The binder covered a β-sheet surface of a thioesterase domain-containing protein from Pseudomonadota, where hydrophobic side chains lay among serines, threonines and charged residues, and an exposed strand offered backbone hydrogen bonds. All structures and binding outcomes described here were computed, and none was measured.

The target sequence was: MSKDFEQISIKPGFMKHNGGVLFRSISETEYEFKSIVNENHLNAAGITHGGYLSALVDAGAGTAAHRAAENAPCVTISLDLKFIGTTKVGDEIIGFTKIQKKTNTLVFLICHLQCKNKIIATASGVWKILKIKPSDLGPGG

The starting minibinder, of 86 residues, was: MTKQEKLEKKIEEVENLFAKKVGSPKSSVVEYFRLMGGTKEGIEDLKLIIKFKIEQLPHQKKVSGGNDEDFKKLEKLYKELLEDLS

The predicted pose of the binder on its target:
């Protein structure tokens, strides 16, 4: 059973423009993602921008919500973040996501970011699972 | 104001206070209520979201360095929202 990282956030948009994200499933409730900080991720003080960290968590934890929802499309309802530590160019950020609860309509999770074995951010969030109408219900649908 | 408009305003106020005391960006919970708050599914979802927020308050207090008074107030306000949605 492979636990190799895969590239996510490869569709055109903000996260692809910012270098994408590496992602892997550890178990049904545990997921990881990672990114390496580059110059495009920095704020004016030369450290990693909080906006980038927020987007990174949304992409990585959001993919975990998607996987936990059996690959149904999901949208973010709430993502509560606290920034604790700083990172700079060349640092590797690893995200750890735990699914806390899944219902028919929602995924609840916690996530934290680490760099060099220190927590640099923590998050909790809720994703809405979107309904997909079966195409085999016929033309009335 | 309508009942739905009163609930929307209260959700926004509690979510703003939460974001301020935790140091977190604002969530999309108010926007979700605007879209879904008129439906049974949306109300049931909001109840679960609020319950989860209450469950996370001890963690949010710890990581934010917040004081007991602020987080007891947040807990009270979220519980009132949950009652208002019930």
């Amino acid at each position: 059973m492979s636990k190799d990282f895969e590239q996510i956030s490869i569709k055109p948009g903000f996260m692809k423009h910012n270098g994408g994200v590496l992602f892997r499933s550890i178990s049904e409730t545990e997921y990881e993602f990672k990114s390496i900080v580059n110059e495009n991720h920095l704020n004016a003080a030369g450290i990693t921008h909080g906006g980038y960290l927020s987007a990174l968590v949304d992409a990585g934890a959001g993919t975990a919500a998607h996987r936990a929802a059996e690959n149904a499309p999901c949208v973010t309802i709430s993502l509560d973040l606290k920034f604790i530590g700083t990172t700079k160019v060349g640092d590797e950020i690893i995200g750890f996501t735990k699914i806390q609860k899944k219902t028919n309509t929602l995924v609840f999770l916690i996530c934290h970011l680490q760099c060099k074995n220190k927590i640099i951010a923590t998050a909790s969030g809720v994703w809405k699972i979107l309904k997909i109408k079966p195409s085999d219900l016929g033309p009335g649908g | 104001m309508t009942k739905q408009e009163k609930l929307e305003k209260k959700i926004e106020e509690v979510e703003n206070l939460f974001a301020k005391k935790v140091g977190s960006p604002k969530s999309s919970v108010v926007e979700y209520f605007r879209l879904m708050g008129g439906t049974k599914e949306g109300i049931e979802d909001l109840k679960l979201i609020i319950k989860f927020k209450i469950e996370q308050l001890p963690h949010q207090k710890k990581v934010s360095g917040g004081n007991d008074e602020d987080f007891k107030k947040l807990e009270k306000l979220y519980k009132e929202l949950l009652e208002d949605l019930s």

The binder laid its third helix across the sheet and a short strand beside target residues 77 to 81. Each trial modified the baseline, the best design up to that point.

The first trial, Pro25→Thr, replaced a binder strand residue that only grazed target Leu79 and Leu81. The calculation favored it, and it entered the baseline. The threonine rested against target Asp80, and binder Lys26 gained a backbone hydrogen bond to target Leu79, although some neighboring packing was lost. Removing the proline ring probably let the strands pair more regularly.

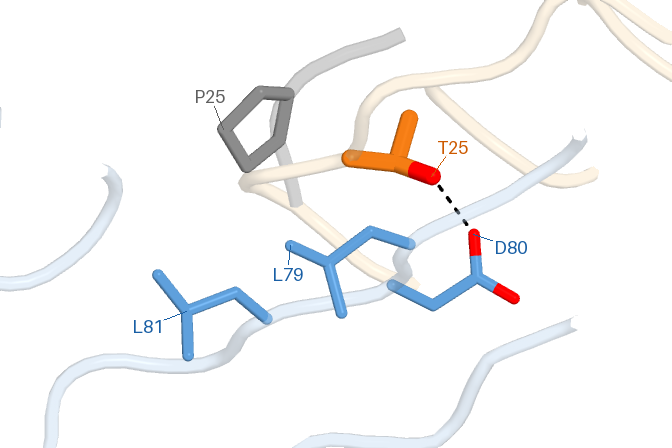
Pro25→Thr is shown with target Leu79, Asp80 and Leu81, with the old side chain in gray, the new one in orange and target residues in blue. Here and below, any dashes link polar atoms that lie close in one sampled model; the text follows the consensus of the predictions, so the two can differ.

Lys21→Tyr/Tyr78→Arg changed positions in the binder's first and fourth helices, neither in steady contact with the target. The variant was a better predicted binder, and both mutations were carried forward. Neither new residue engaged the target steadily, so the contacts did not explain the gain, nor could either mutation be credited alone.

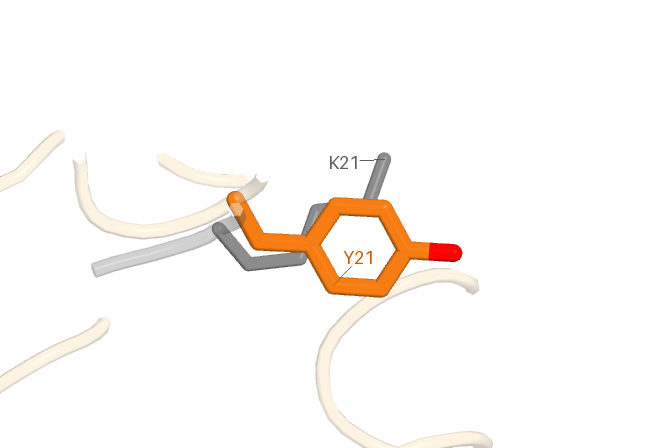
Lys21→Tyr is shown, with no target residue near enough to draw.

In Phe18→Met/Lys26→His, the original phenylalanine lay against target Asp80, while the lysine formed a salt bridge to target Asp58 besides its backbone bond. This pair was strongly disfavored by the calculation. Methionine scarcely reached Asp80, histidine kept only the backbone bond, and binder Ile49 lost contact with target Val126. Losing the broad aromatic surface may have mattered, but the two effects were not separated.

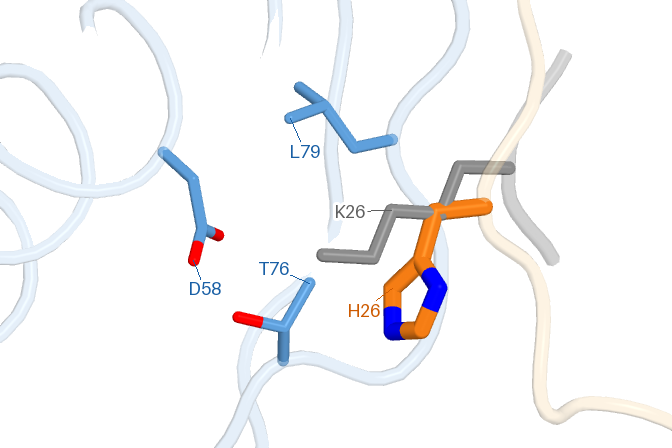
Lys26→His is shown with target Asp58, Thr76 and Leu79.

Leu48→Glu/Leu77→Lys replaced two binder leucines, the first brushing target Lys101, Thr103, Leu106 and Phe108, the second making no lasting contact. The pair was predicted to be tolerated, without advantage, and was not retained. Glu48 formed a salt bridge with target Lys101 and leaned on Phe108. The new ion pair may only have repaid the cost of desolvating its charges.

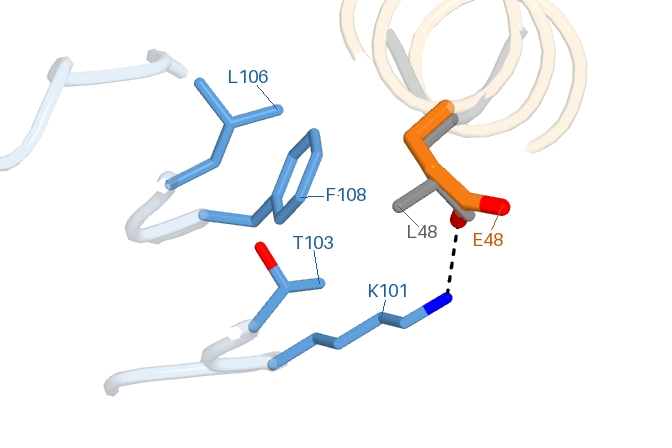
Leu48→Glu is shown among target Lys101, Thr103, Leu106 and Phe108.

Gln56→Glu put a charge on a third-helix residue that sat against target Ser124. Much weaker binding was predicted. That contact survived, and binder Glu41 even gained a salt bridge to target Lys131. A plausible cause was partial burial of a carboxylate with no compensating partner.

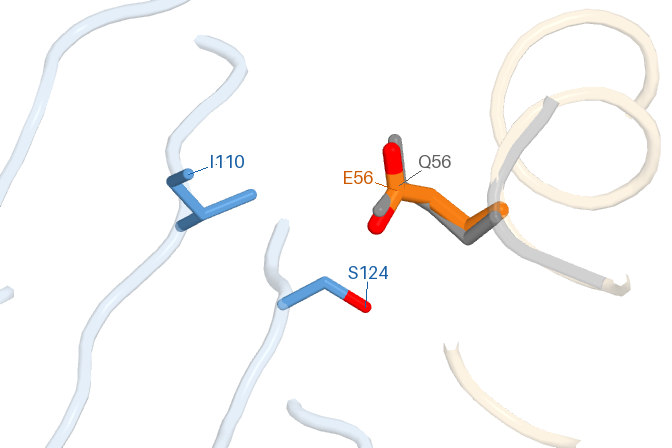
Gln56→Glu is shown beside target Ile110 and Ser124.

Ser24→Gln lengthened a binder strand residue that lightly touched target Asp80 through Phe83. The result was a poorer predicted binder. Glutamine kept only a glancing contact with target Leu81, suggesting that a small residue fitted this spot more easily.

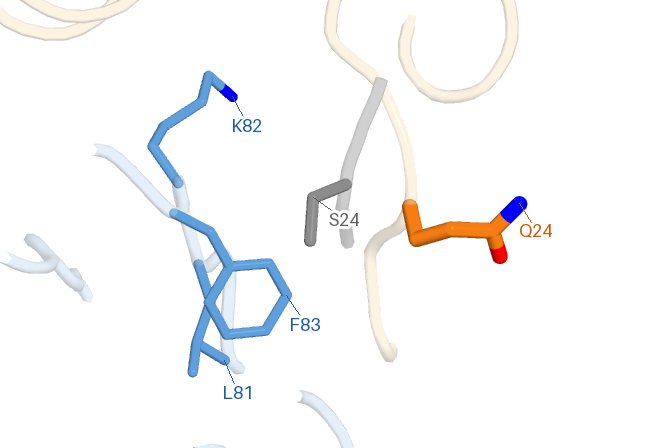
Ser24→Gln is shown with target Leu81, Lys82 and Phe83.

Asp45→Glu extended a third-helix residue that hydrogen-bonded to target Thr105, lay against Leu106 and formed a salt bridge with Lys128. It was predicted to destabilize the complex severely. Glutamate kept these interactions, though binder Glu41 lost its contact with target Thr105. The contacts hardly accounted for so large a penalty, but the extra methylene may have strained a closely fitted polar network.

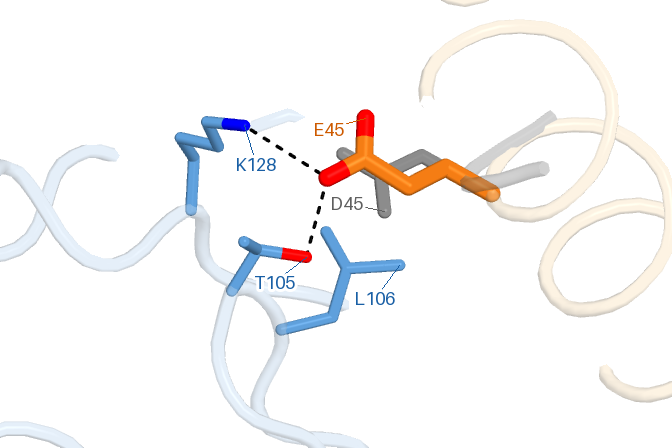
Asp45→Glu is shown with target Thr105, Leu106 and Lys128.

Ile11→Phe enlarged a first-helix residue with no steady target contact. The mutation was predicted to be highly damaging. Phenylalanine made no such contact either, so the cause was presumably indirect, perhaps disturbed packing among the binder's own helices.

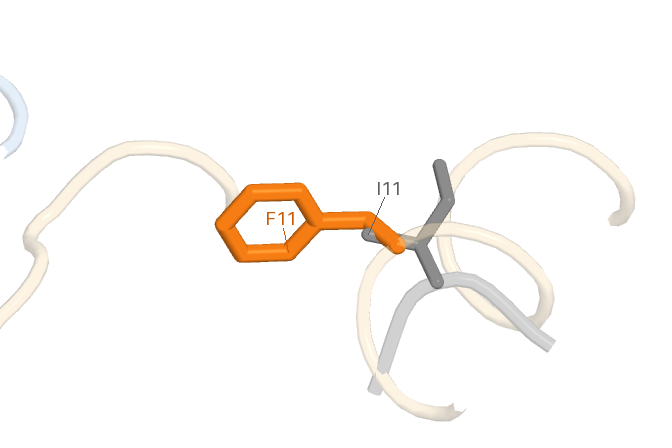
Ile11→Phe is shown with the old binder superimposed on the new pose and no target residue close enough to draw.

Phe52→Met/Lys53→Thr altered the middle of the third helix. The phenylalanine lay against target Gln100, Phe108, Ser124 and Val126, and the lysine hydrogen-bonded to target Ser78 and paired with Asp80. The variant was predicted to bind far more weakly. Methionine contacted only target Lys101 and Phe108, threonine had no steady partner, and binder Gln56 lost its contact with target Ser124. Both the reduced packing and the missing polar bonds could have contributed.

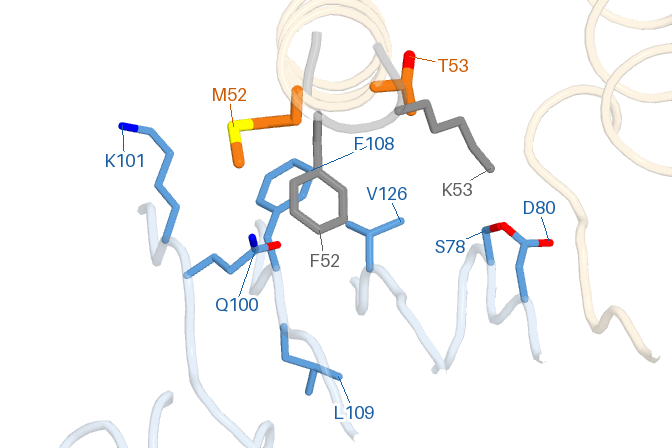
Phe52→Met/Lys53→Thr is shown with target residues including Ser78, Asp80, Gln100, Lys101, Phe108 and Val126.

Thr25→Leu replaced the binder threonine, which in the current baseline hydrogen-bonded to target Asp80. The calculation strongly disfavored it. The variant could not be placed reliably on the target, leaving its contacts unknown. Leucine lacks a hydroxyl for that bond, and its nonpolar bulk probably suited the acidic neighbor poorly.

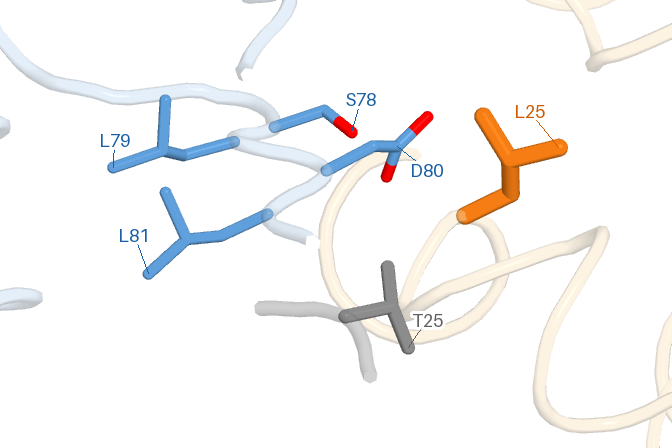
Thr25→Leu is shown superimposed on the earlier design's pose, with target Ser78, Leu79, Asp80 and Leu81.

Lys26→Leu changed the binder strand residue that paired with target Asp58 and bonded to the backbone of Leu79. A much poorer predicted binder resulted. Leucine kept the backbone bond and lay against target Leu79, but the salt bridge disappeared, as did the contact of binder Ile49 with target Val126. A hydrophobic group near the target's Asp58 may have been unfavorable.

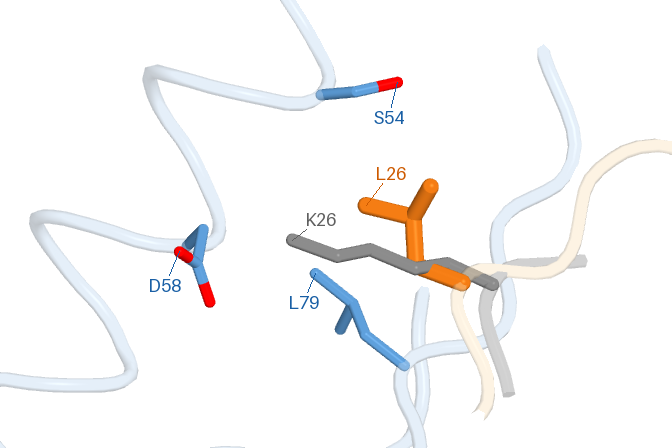
Lys26→Leu is shown with target Ser54, Asp58 and Leu79.

Val22→Trp enlarged a first-helix residue whose backbone hydrogen-bonded to target Lys82. It was predicted to destabilize the complex greatly. Tryptophan spread over target Asp80, Leu81, Lys82 and Ala123, while binder Thr25 still touched Asp80 but lost its hydrogen bond. The indole apparently gained contact area at the expense of well-placed polar interactions.

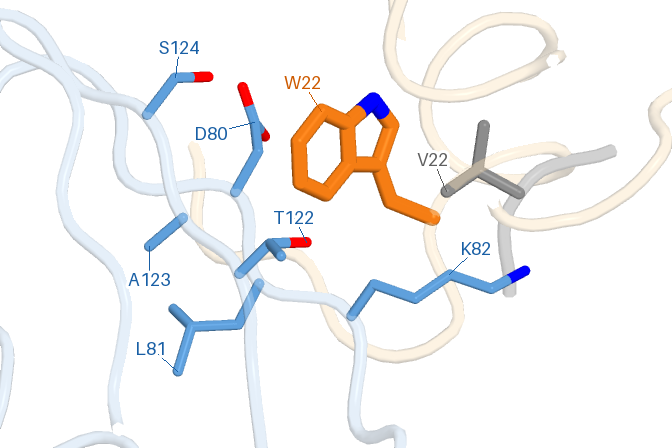
Val22→Trp is shown with target residues including Asp80, Leu81, Lys82 and Ala123.

Arg34→Ile changed a second-helix residue without a lasting target contact. Weaker binding was predicted. Isoleucine also had no target partner, and the interface offered no explanation. A β-branched, nonpolar residue may have suited the binder's helix less well.

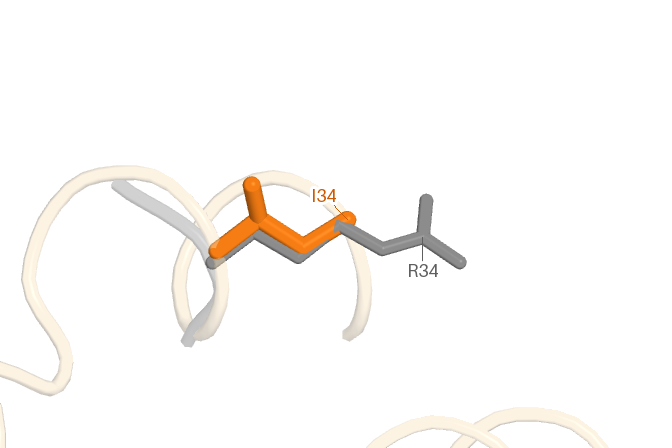
Arg34→Ile is shown, with no target residue within drawing distance.

Ser24→Ile/Phe52→Ile replaced both the serine that skimmed target Asp80 through Phe83 and the ring seated on target Gln100, Phe108, Ser124 and Val126. The combination was predicted to be very damaging. Binder Ile24 only grazed the target, while Ile52 touched target Lys101 and Phe108, as methionine had. Aliphatic residues seemed unable to cover the ring's footprint, although position 52 was never mutated alone.

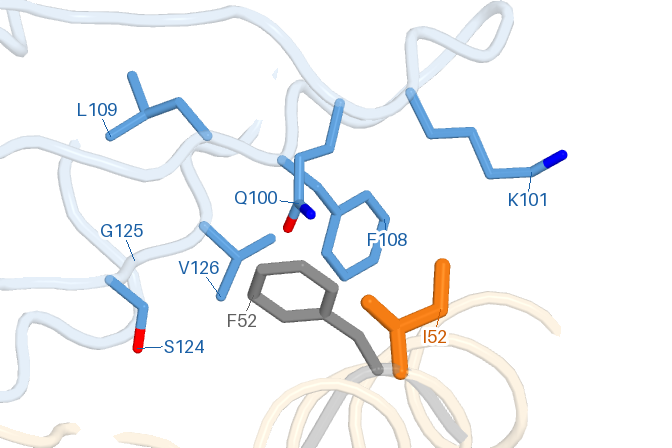
Phe52→Ile is shown with target residues including Gln100, Lys101, Phe108, Ser124 and Val126.

Ser24→Gln/Asp45→Thr changed the same lightly engaged serine and the aspartate that contacted target Thr105, Leu106 and Lys128. The calculation disfavored this pair by a wide margin, and no trustworthy binding geometry emerged. Glutamine had already been unfavorable alone, and threonine, unable to form a salt bridge with target Lys128, probably added to the penalty.

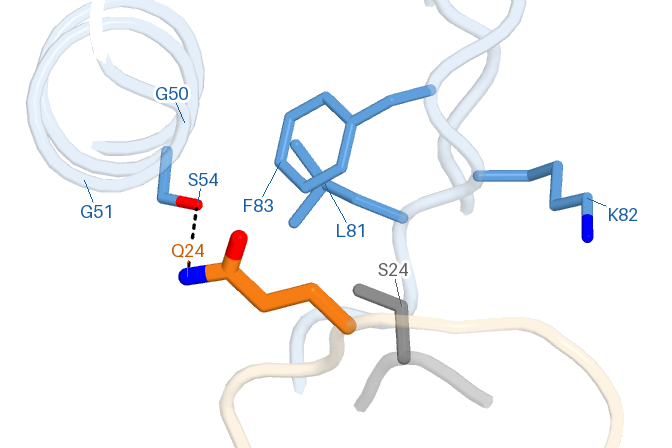
Ser24→Gln is shown with target residues including Ser54, Leu81, Lys82 and Phe83.

Gln56→Lys placed a positive charge where the binder's glutamine met target Ser124. The variant was predicted to bind much more weakly. Lysine kept that contact, reached target Ile110 and hydrogen-bonded to Gln100, while binder Ile49 lost contact with target Val126. Together with the glutamate result, this suggested a partly buried site that preferred a neutral side chain.

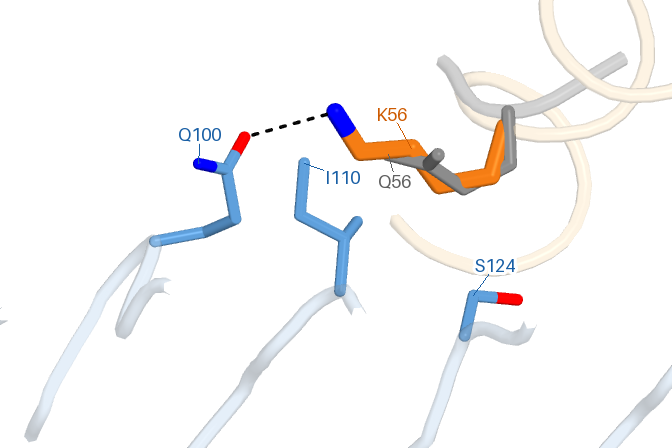
Gln56→Lys is shown with target Gln100, Ile110 and Ser124.

Ile49→Met/Gln60→His altered two third-helix residues, the first resting on target Leu106 and Val126, the second just reaching target Asp80 and Ser124. A large destabilization of the complex was predicted. Methionine added contact with target Ile77, and histidine hydrogen-bonded to target Thr122 and Ser124, while binder Lys26 lost its salt bridge. These mostly richer contacts did not explain the result or single out either mutation.

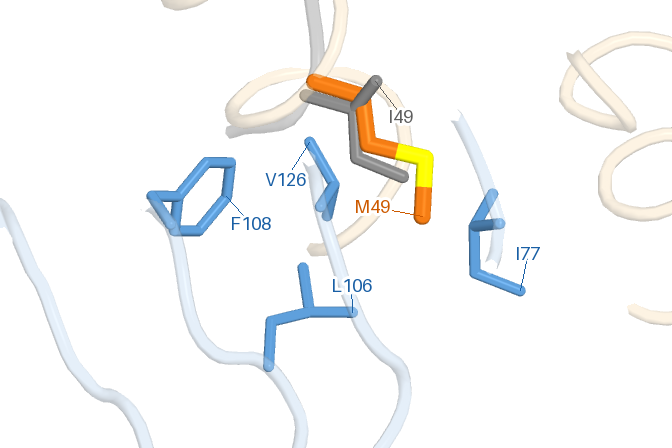
Ile49→Met is shown with target Ile77, Leu106, Phe108 and Val126.

Ser27→Pro/Ser28→Val changed the end of the binder strand, where Ser27 brushed target Ile77 and Ser78, and binder Ser28 lay against Ile77 and shared a backbone hydrogen bond with it. The variant was a far poorer predicted binder, and its position on the target was uncertain. Proline restricts the backbone and lacks an amide hydrogen, so it may have disrupted strand pairing, though valine could also have contributed.

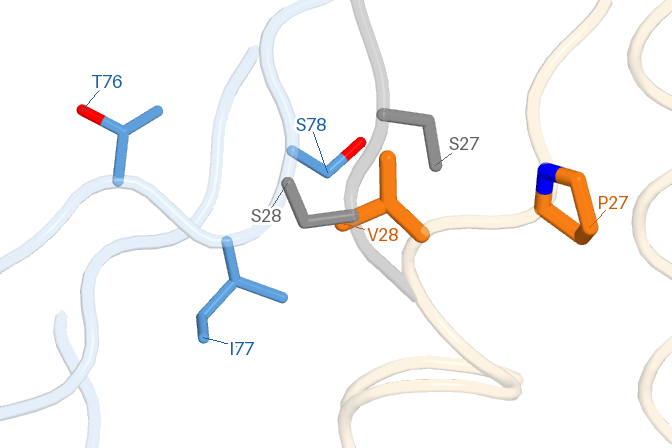
Ser27→Pro/Ser28→Val is shown with target Thr76, Ile77 and Ser78.

Lys26→Asn substituted a short amide for the binder lysine that engaged target Asp58 and the Leu79 backbone. Predicted binding was essentially unchanged, and the baseline was kept. Asparagine lost the salt bridge but preserved the backbone bond and lay against target Leu79, while binder Ile49 gained contact with target Ile77. The charge therefore appeared dispensable, and the contrast with leucine pointed to a preference for a suitably shaped polar residue.

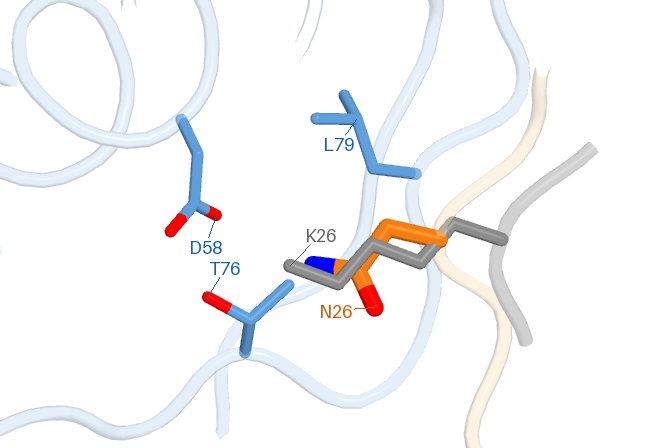
Lys26→Asn is shown with target Asp58, Thr76 and Leu79.

The best design overall carried Lys21→Tyr/Pro25→Thr/Tyr78→Arg. It was a far better predicted binder than the starting design, and its interface was modelled with confidence.

Its sequence was: MTKQEKLEKKIEEVENLFAKYVGSTKSSVVEYFRLMGGTKEGIEDLKLIIKFKIEQLPHQKKVSGGNDEDFKKLEKLRKELLEDLS

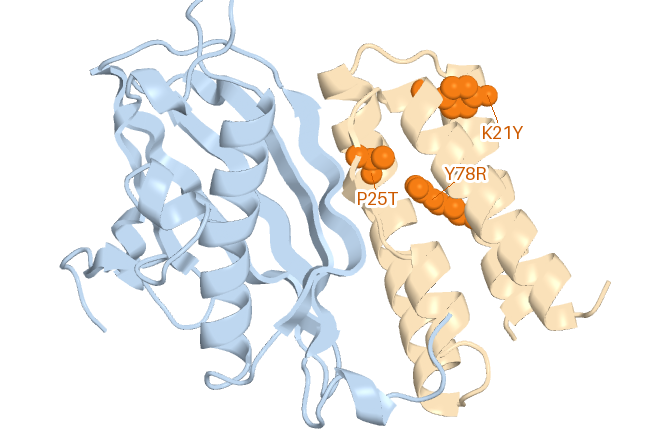
The final complex is shown with the target in pale blue, the binder in pale orange and the side chains that differ from the start as orange spheres.

Overall, the predictions favored a binder that paired with the target's exposed strand and laid a closely fitted helix across the sheet. Binder positions 26 and 28 supplied backbone bonds to target Leu79 and Ile77. Around them, the preferred binder residues were a small serine at 24, threonine at 25 for bonding to target Asp80, and lysine or asparagine at 26, with Phe18 and a compact Val22 alongside. On the third helix, the favored design placed hydrophobic Ile49 and aromatic Phe52 over target Leu106, Phe108 and Val126, and neutral Gln56 against target Ser124. Binder Lys53 met target Ser78 and Asp80, while the binder's short acidic Asp45 joined Glu41 and Tyr32 around target Lys128.

The calculations disfavored proline at binder position 25, leucine at 25 or 26, either charge at 56, a longer acid at 45 and a bulky ring at 22, as well as Phe11 and Ile34 away from the interface. Added contacts alone were a poor guide to predicted affinity, which seemed to depend more on matching the size and polarity of each side chain to its site.